Engineer: The starting design is a nanobody against glycerol dehydratase from Clostridium, possibly just one domain of it.

Target sequence: MINHYLDKPAIVIYKNKDIKNVVDFDELLWGIEEENIPCRVDIKDEKSAEKLAYKAAQDSKLGIGIGIGNDNRLVITHSKLNFGETLFDVDLERDVYILRNLGSNAARIVKGVPLKKYKD

Starting nanobody: QVQLVESGGGLVQAGGSLRLSCTASGRTSSILVMAWFRQAPGKEREFLATVFWSDGSTYYMDSVKGRFTISRDKGKNTVYLQMDSLKPEDTAVYYCTAMLLTPSGESYWGQGTQVTVSS

Backbone model:
Amino acid sequence: MINHYLDKPAIVIYKNKDIKNVVDFDELLWGIEEENIPCRVDIKDEKSAEKLAYKAAQDSKLGIGIGIGNDNRLVITHSKLNFGETLFDVDLERDVYILRNLGSNAARIVKGVPLKKYKD
Amino acid sequence: QVQLVESGGGLVQAGGSLRLSCTASGRTSSILVMAWFRQAPGKEREFLATVFWSDGSTYYMDSVKGRFTISRDKGKNTVYLQMDSLKPEDTAVYYCTAMLLTPSGESYWGQGTQVTVSS
Repeated sequence: MINHYLDKPAIVIYKNKDIKNVVDFDELLWGIEEENIPCRVDIKDEKSAEKLAYKAAQDSKLGIGIGIGNDNRLVITHSKLNFGETLFDVDLERDVYILRNLGSNAARIVKGVPLKKYKD
Repeated sequence: QVQLVESGGGLVQAGGSLRLSCTASGRTSSILVMAWFRQAPGKEREFLATVFWSDGSTYYMDSVKGRFTISRDKGKNTVYLQMDSLKPEDTAVYYCTAMLLTPSGESYWGQGTQVTVSS
């Protein structure tokens, strides 16, 4: 049996299995969804947001990976970047408005359109 | 700054084909992605397809999948949109975009090229 789920173009989000309190996570997803770019989420054992994001970007046919780690970070990266290089790296417990715009920005990178302001 | 110039638009009969080009000039070394949009009269701009610059991977909206093909030539800093099986509802101004891989996410639009599909 072949897992066709992994063959579809999508922004890939890898989330550590032990992280809780996902209210801000829904805002991230809604940000992506409002831009009409597909995404998928999988749960992983890996604790590091940076490692999760790196692997997610490699697995994404759109080249965009998001890692949500037990290190309390959210990292967004691109498959063109080397490990250790990121597009966004933020504290997961920040304002929900930041996460909505970060989700939108992940999708906007795919579309090649201007990014929303997400912090100050 | 990056400048984008589209070309290849024109008048074509339904069922026909056109190939659009969009050439980037200026500070192009950090292009991450180029994409095509269109805007029909009285409608909002519609995203169609994107190509990632480094590896040429692509994504298409369902409305054009199977009929349109996006591709790029890195040596010419040019993205193409091959449009086949054209329909009158494909009539629009077609725009290309480019985004740079920078912290600010600089993004640029071309001036547009008109495509008119007659029945």

How does it sit?

Analyst: The complexes are modeled, so every structure and binding outcome here is a prediction, not a measurement. Numbering runs sequentially along each chain, without an antibody scheme.

The nanobody covers the target's stretch from Ile109 to Leu115. Its Thr50, Thr97 and Ser107 hydrogen bond to the backbone of target Val110, Lys111 and Gly112, respectively. Framework residues Phe37, Phe47 and Trp109 lie against target Ile37, Lys111 and Val113, while CDR2 reaches target Pro9, Pro38 and Leu62.

Engineer: Take alanine in place of Phe52, in CDR2, where the ring rests on target Leu62, His78 and Val110. Where does that variant land relative to the start?

Analyst: Above it in predicted binding, so it becomes the working design. Alanine only grazes target Lys61, and binder Tyr59 loses target Leu62. However, binder Leu32, Ala35 and Met61 gain target Lys80, Lys111 and Asn36, respectively. Removing the ring may let the surrounding surface settle closer.

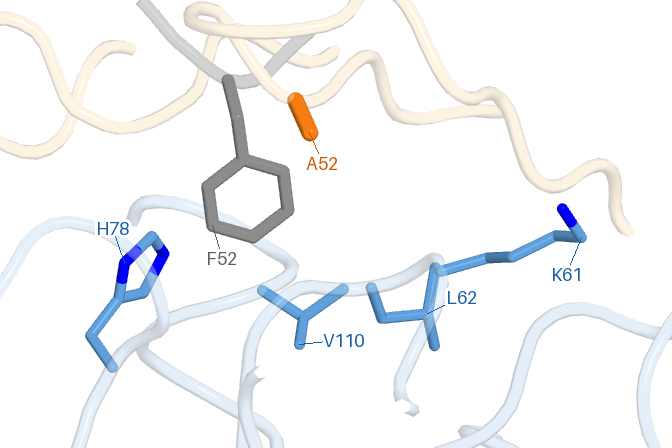
Alanine in place of Phe52 near target Lys61, Leu62, His78 and Val110, with the old side chain gray, the new one orange and target residues blue. Each close-up shows one of several predicted models, with close polar atoms joined by dashes; the discussion ignores those that don't recur across predictions.

Engineer: Ser107, in CDR3, lies against target Val113 and Pro114. Is leucine in its place worth pursuing?

Analyst: No, it is predicted to bind far worse, and no reliable pose emerges. Those neighbors are nonpolar, but there may be too little room for leucine.

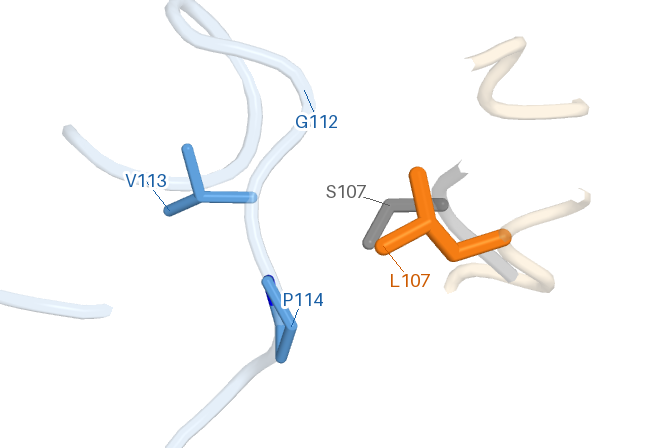
Leucine in place of Ser107, with target Gly112, Val113 and Pro114.

Engineer: Would arginine in place of Tyr59 bind better or worse? That CDR2 ring covers target Pro9, Ile37 and Pro38.

Analyst: Far worse than the working design, by prediction, with no dependable placement. A flexible, charged side chain is probably a poor substitute for a ring on this nonpolar patch.

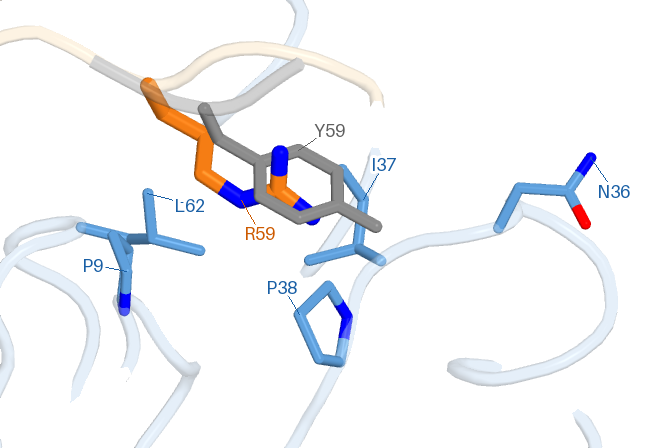
Arginine in place of Tyr59, with target Pro9, Asn36, Ile37, Pro38 and Leu62.

Engineer: Gly105, in CDR3, just brushes target Leu115. Where does tryptophan in its place land?

Analyst: Far above the working design in predicted binding, and it takes over that role. The indole lies on target Leu87, Ile109 and Leu115, probably burying a hydrophobic surface that glycine leaves open. That appears to outweigh the packing lost by binder Ala35, Thr50 and Leu101 on target Lys111, Val110 and Leu81.

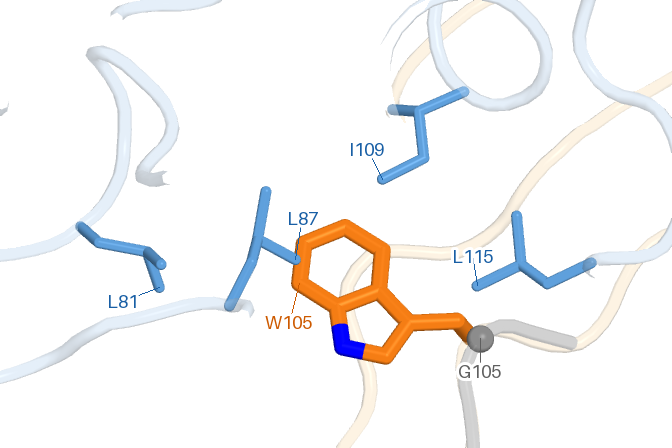
Tryptophan in place of Gly105, with target Leu81, Leu87, Ile109 and Leu115.

Engineer: Is aspartate in place of Tyr59, the ring on target Pro9, Ile37 and Pro38, worth pursuing?

Analyst: No, computed binding is far worse, and the model finds no convincing pose. With both charges faring badly, the likely problem is losing a broad, uncharged cover for that patch.

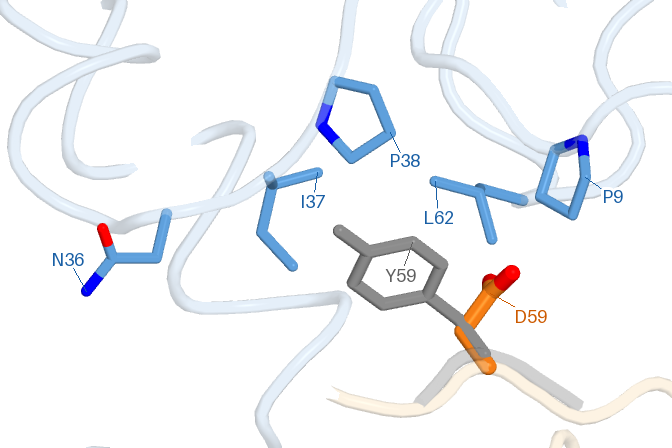
Aspartate in place of Tyr59, laid onto the earlier design's pose, with target Pro9, Asn36, Ile37, Pro38 and Leu62.

Engineer: Next door, Thr58 hardly reaches target Pro9. Would valine in its place bind better or worse?

Analyst: Neither; the prediction is about the same, so threonine stays. Valine has a similar shape and is just as peripheral, which suggests the hydroxyl matters little to the interface.

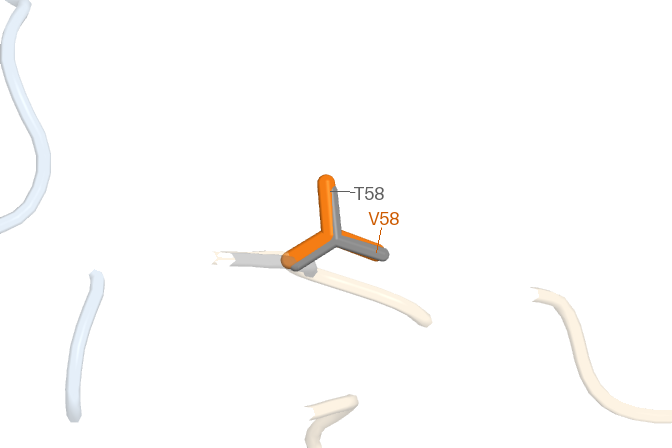
Valine in place of Thr58, with no target residue close enough to be drawn.

Engineer: Where does tyrosine in place of Ser107, beside target Val113 and Pro114, land?

Analyst: Far below the working design in predicted binding. Tyrosine keeps both neighbors and hydrogen bonds to the backbone of target Leu115, while binder Met99 gains target Val113. The contacts don't explain the drop.

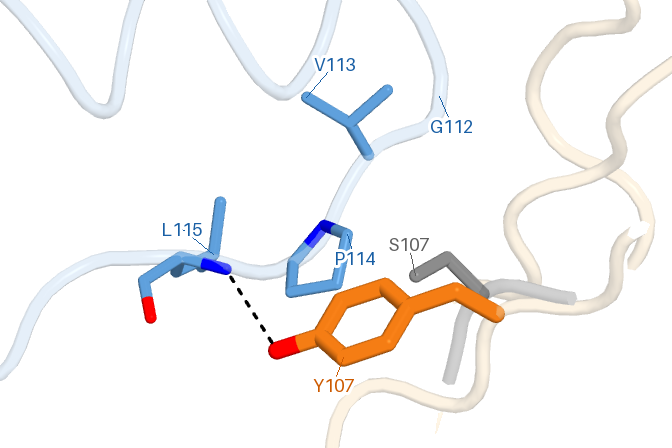
Tyrosine in place of Ser107, with target Gly112, Val113, Pro114 and Leu115.

Engineer: Now tyrosine in place of Thr50 together with tryptophan in place of Ser107. The CDR2 threonine bonds to target Val110's backbone, and the serine meets target Val113 and Pro114. Worth pursuing?

Analyst: No, the pair is expected to bind far worse and has no trustworthy pose. Two large rings may crowd a close approach to the target, though neither can be blamed alone.

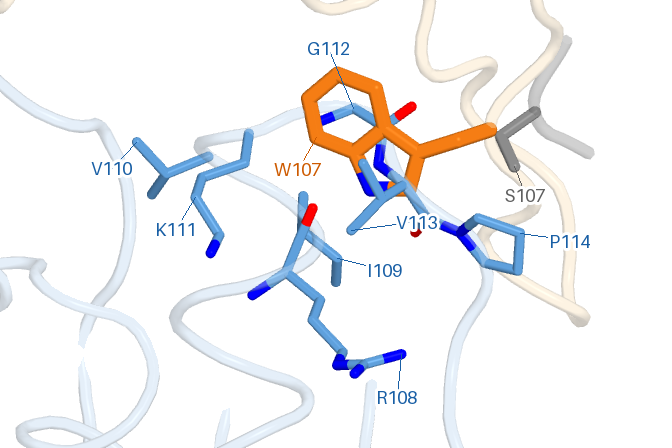
Tryptophan in place of Ser107, laid onto the earlier design's pose, with the target stretch from Arg108 to Pro114.

Engineer: Would threonine in place of Ser107, against that same Val113 and Pro114, bind better or worse?

Analyst: Far worse, as modeled. Threonine retains those contacts and binder Met99 gains target Val113, but binder Phe47 loses target Ile37, and binder Thr97 loses its bond to target Lys111's backbone. Even an extra methyl may shift how the nanobody sits.

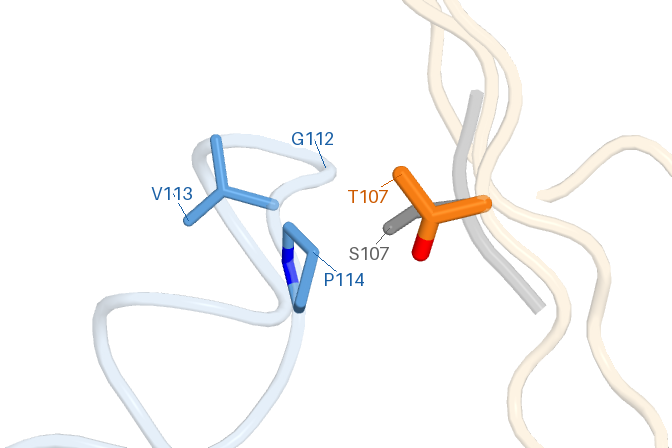
Threonine in place of Ser107, with target Gly112, Val113 and Pro114.

Engineer: And where does aspartate in place of Ser107, next to target Val113 and Pro114, land?

Analyst: Far below in the predictions, without a settled pose. Charge may be unwelcome there, but every replacement so far is larger than serine, making size the simplest shared explanation.

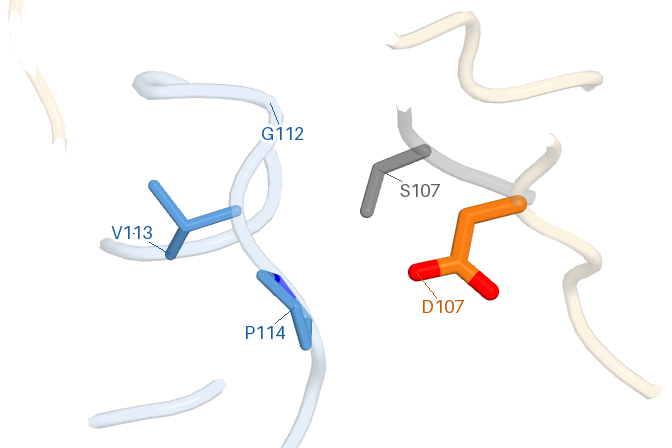
Aspartate in place of Ser107, with target Gly112, Val113 and Pro114.

Engineer: Ala98, at the base of CDR3, makes only glancing contact with target Gly112. Is proline in its place worth pursuing?

Analyst: No, predicted binding is far worse and the placement is uncertain. Proline restricts the backbone and removes its amide hydrogen, which could distort the segment carrying binder Thr97 and Met99.

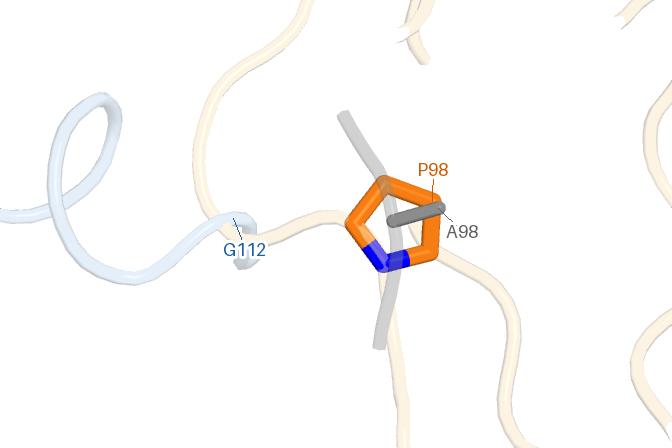
Proline in place of Ala98, laid onto the earlier design's pose, with target Gly112.

Engineer: Consider arginine in place of Leu32 with glutamine in place of Ser54. The CDR1 leucine leans on target His78 and Lys80, and the CDR2 serine skims that lysine. Better or worse?

Analyst: Far worse, the model predicts, and it gives no firm pose. Arginine would put positive charge near target Lys80, a plausible cost, but the swaps aren't separated.

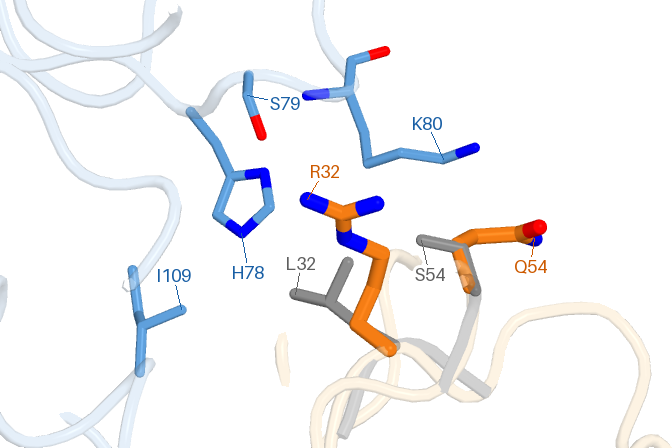
Arginine in place of Leu32 and glutamine in place of Ser54, laid onto the earlier design's pose, with target His78, Ser79, Lys80 and Ile109.

Engineer: Val33, in CDR1, lightly touches target Ile109, Val110 and Gly112. Where does isoleucine in its place land, combined with threonine in place of Ser107 at target Val113 and Pro114?

Analyst: Far below the working design in computed binding. Isoleucine meets target Gly112, but the threonine's contacts become faint. Despite gains elsewhere, binder Phe37 and Thr97 both lose hold of target Lys111. Thr107 fares badly alone, so this says little about isoleucine.

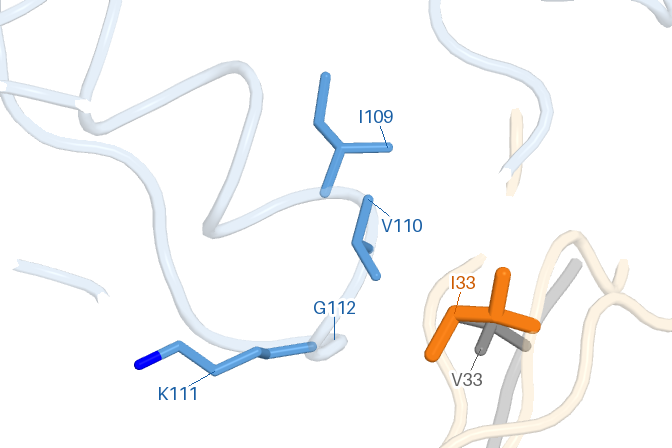
Isoleucine in place of Val33, with target Ile109, Val110, Lys111 and Gly112.

Engineer: Is phenylalanine in place of Leu32 with histidine in place of Tyr59 worth pursuing? The leucine contacts target His78 and Lys80, and the tyrosine target Pro9, Ile37 and Pro38.

Analyst: No, it is expected to bind far worse, with no credible pose. Histidine's smaller, more polar ring may cover the patch poorly, or phenylalanine may be too bulky.

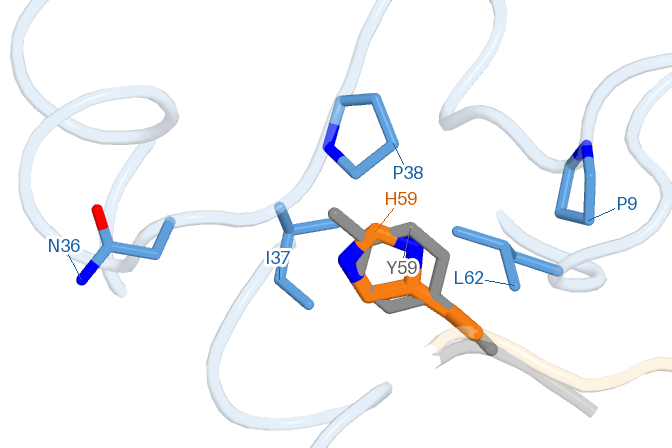
Histidine in place of Tyr59, with target Pro9, Asn36, Ile37, Pro38 and Leu62.

Engineer: Would threonine in place of Val33 with methionine in place of Ala52 bind better or worse? The valine grazes target Ile109, Val110 and Gly112, and the alanine now has no steady partner.

Analyst: Better in the prediction, so both swaps enter the working design. Thr33 settles against target Val110, and Met52 reaches target Leu62. Binder Ala35 regains target Lys111, and binder Thr97 adds contact with target Gly112. Flexible methionine may fit where a rigid ring is awkward, but the credit belongs to the pair.

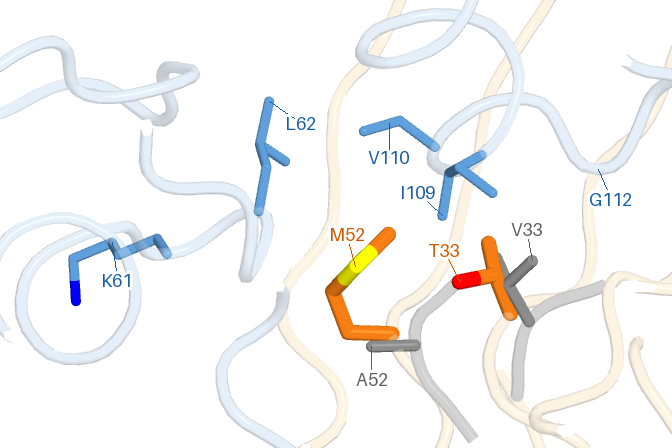
Threonine in place of Val33 and methionine in place of Ala52, with target Lys61, Leu62, Ile109, Val110 and Gly112.

Engineer: Where does phenylalanine in place of Met52 with glycine in place of Trp105 land? The methionine touches target Leu62, and the tryptophan now spans target His78, Leu81, Leu87, Ile109 and Leu115.

Analyst: Far below in predicted binding, with no reliable pose. This restores two starting residues whose replacements each helped earlier, so both reversals may contribute.

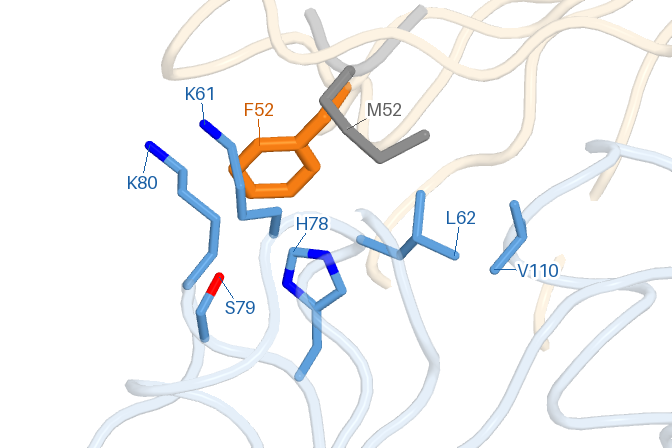
Phenylalanine in place of Met52, with target Lys61, Leu62, His78, Ser79, Lys80 and Val110.

Engineer: Is arginine in place of Thr50, which bonds to target Val110's backbone, worth pursuing?

Analyst: No, modeled binding is far worse. The bond disappears, and arginine only brushes target Lys61, Leu62 and Val110. Binder Ser54 and Tyr59 gain contacts, but binder Ala35, Phe47 and Met52 lose target Lys111, Ile37 and Leu62. The site probably needs a short side chain to reach that backbone without displacing its neighbors.

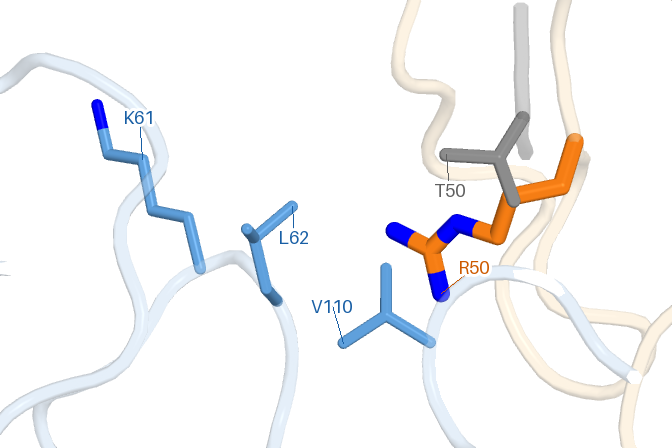
Arginine in place of Thr50, with target Lys61, Leu62 and Val110.

Engineer: Take threonine in place of Ser57 with tryptophan in place of Tyr108. The CDR2 serine rests on target Lys61, and the CDR3 tyrosine scarcely meets target Gly112. Better or worse?

Analyst: Neither; predicted binding is about the same, and the working design stays. Both new residues repeat the old contacts, so their added bulk seems to buy nothing. Binder Tyr59 loses target Pro9 and binder Trp105 loses target Leu115, without an evident net cost.

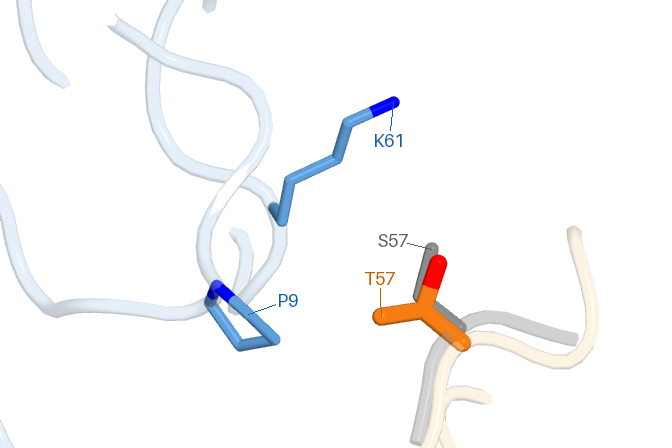
Threonine in place of Ser57, with target Pro9 and Lys61.

Engineer: Where does glutamine in place of Ala35 with glutamate in place of Met52 land? The CDR1 alanine sits against target Lys111, and the methionine against target Leu62.

Analyst: Far below the working design, by prediction. Glutamine keeps target Lys111 and bonds to target Val110's backbone, but glutamate only skims target Leu62, Gly63 and His78. Binder Tyr59 trades target Ile37 for Leu62, and binder Thr97 loses target Gly112 and its bond to Lys111. Crowding by glutamine or charge beside the leucine could be responsible.

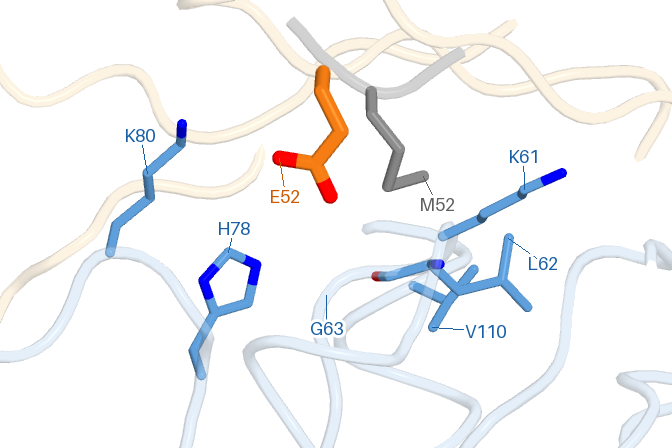
Glutamate in place of Met52, with target Lys61, Leu62, Gly63, His78, Lys80 and Val110.

Engineer: Which design comes out best overall?

Analyst: The one carrying Thr33, Met52 and Trp105. It is predicted to bind far better than the start, with a confidently modeled interface.

Final nanobody: QVQLVESGGGLVQAGGSLRLSCTASGRTSSILTMAWFRQAPGKEREFLATVMWSDGSTYYMDSVKGRFTISRDKGKNTVYLQMDSLKPEDTAVYYCTAMLLTPSWESYWGQGTQVTVSS

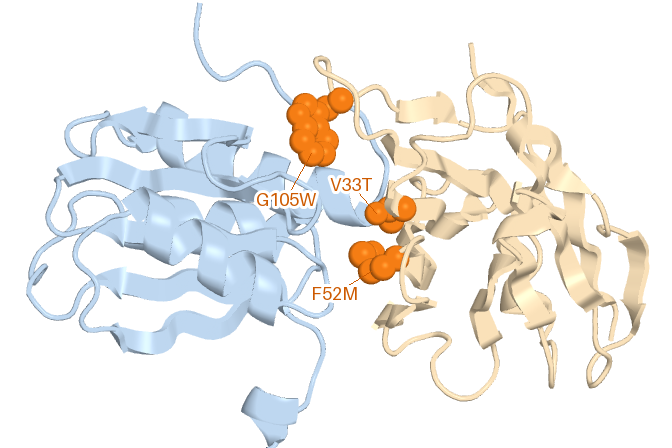
The whole final complex, with the target pale blue, the binder pale orange and side chains that differ from the start as orange spheres.

Engineer: So what does this target want from a binder?

Analyst: The predictions favor large, mostly nonpolar side chains on two patches: binder Trp105 over target Leu87, Ile109 and their neighbors, and binder Tyr59 over target Pro9, Ile37 and Pro38. Between them, they favor short hydroxyl-bearing residues, with binder Thr50 and Thr97 bonding to the backbone of target Val110 and Lys111, and Ser107 beside target Val113 and Pro114. Methionine at binder position 52 is favored in combination with Thr33. Binder Leu32, Phe37, Phe47, Met99 and Trp109 supply further packing, though none is varied alone.

The predictions argue against anything larger than serine at binder position 107, charge at 59, arginine at 50, proline at 98 and phenylalanine at 52. Conservative swaps at 57, 58 and 108 offer no predicted gain.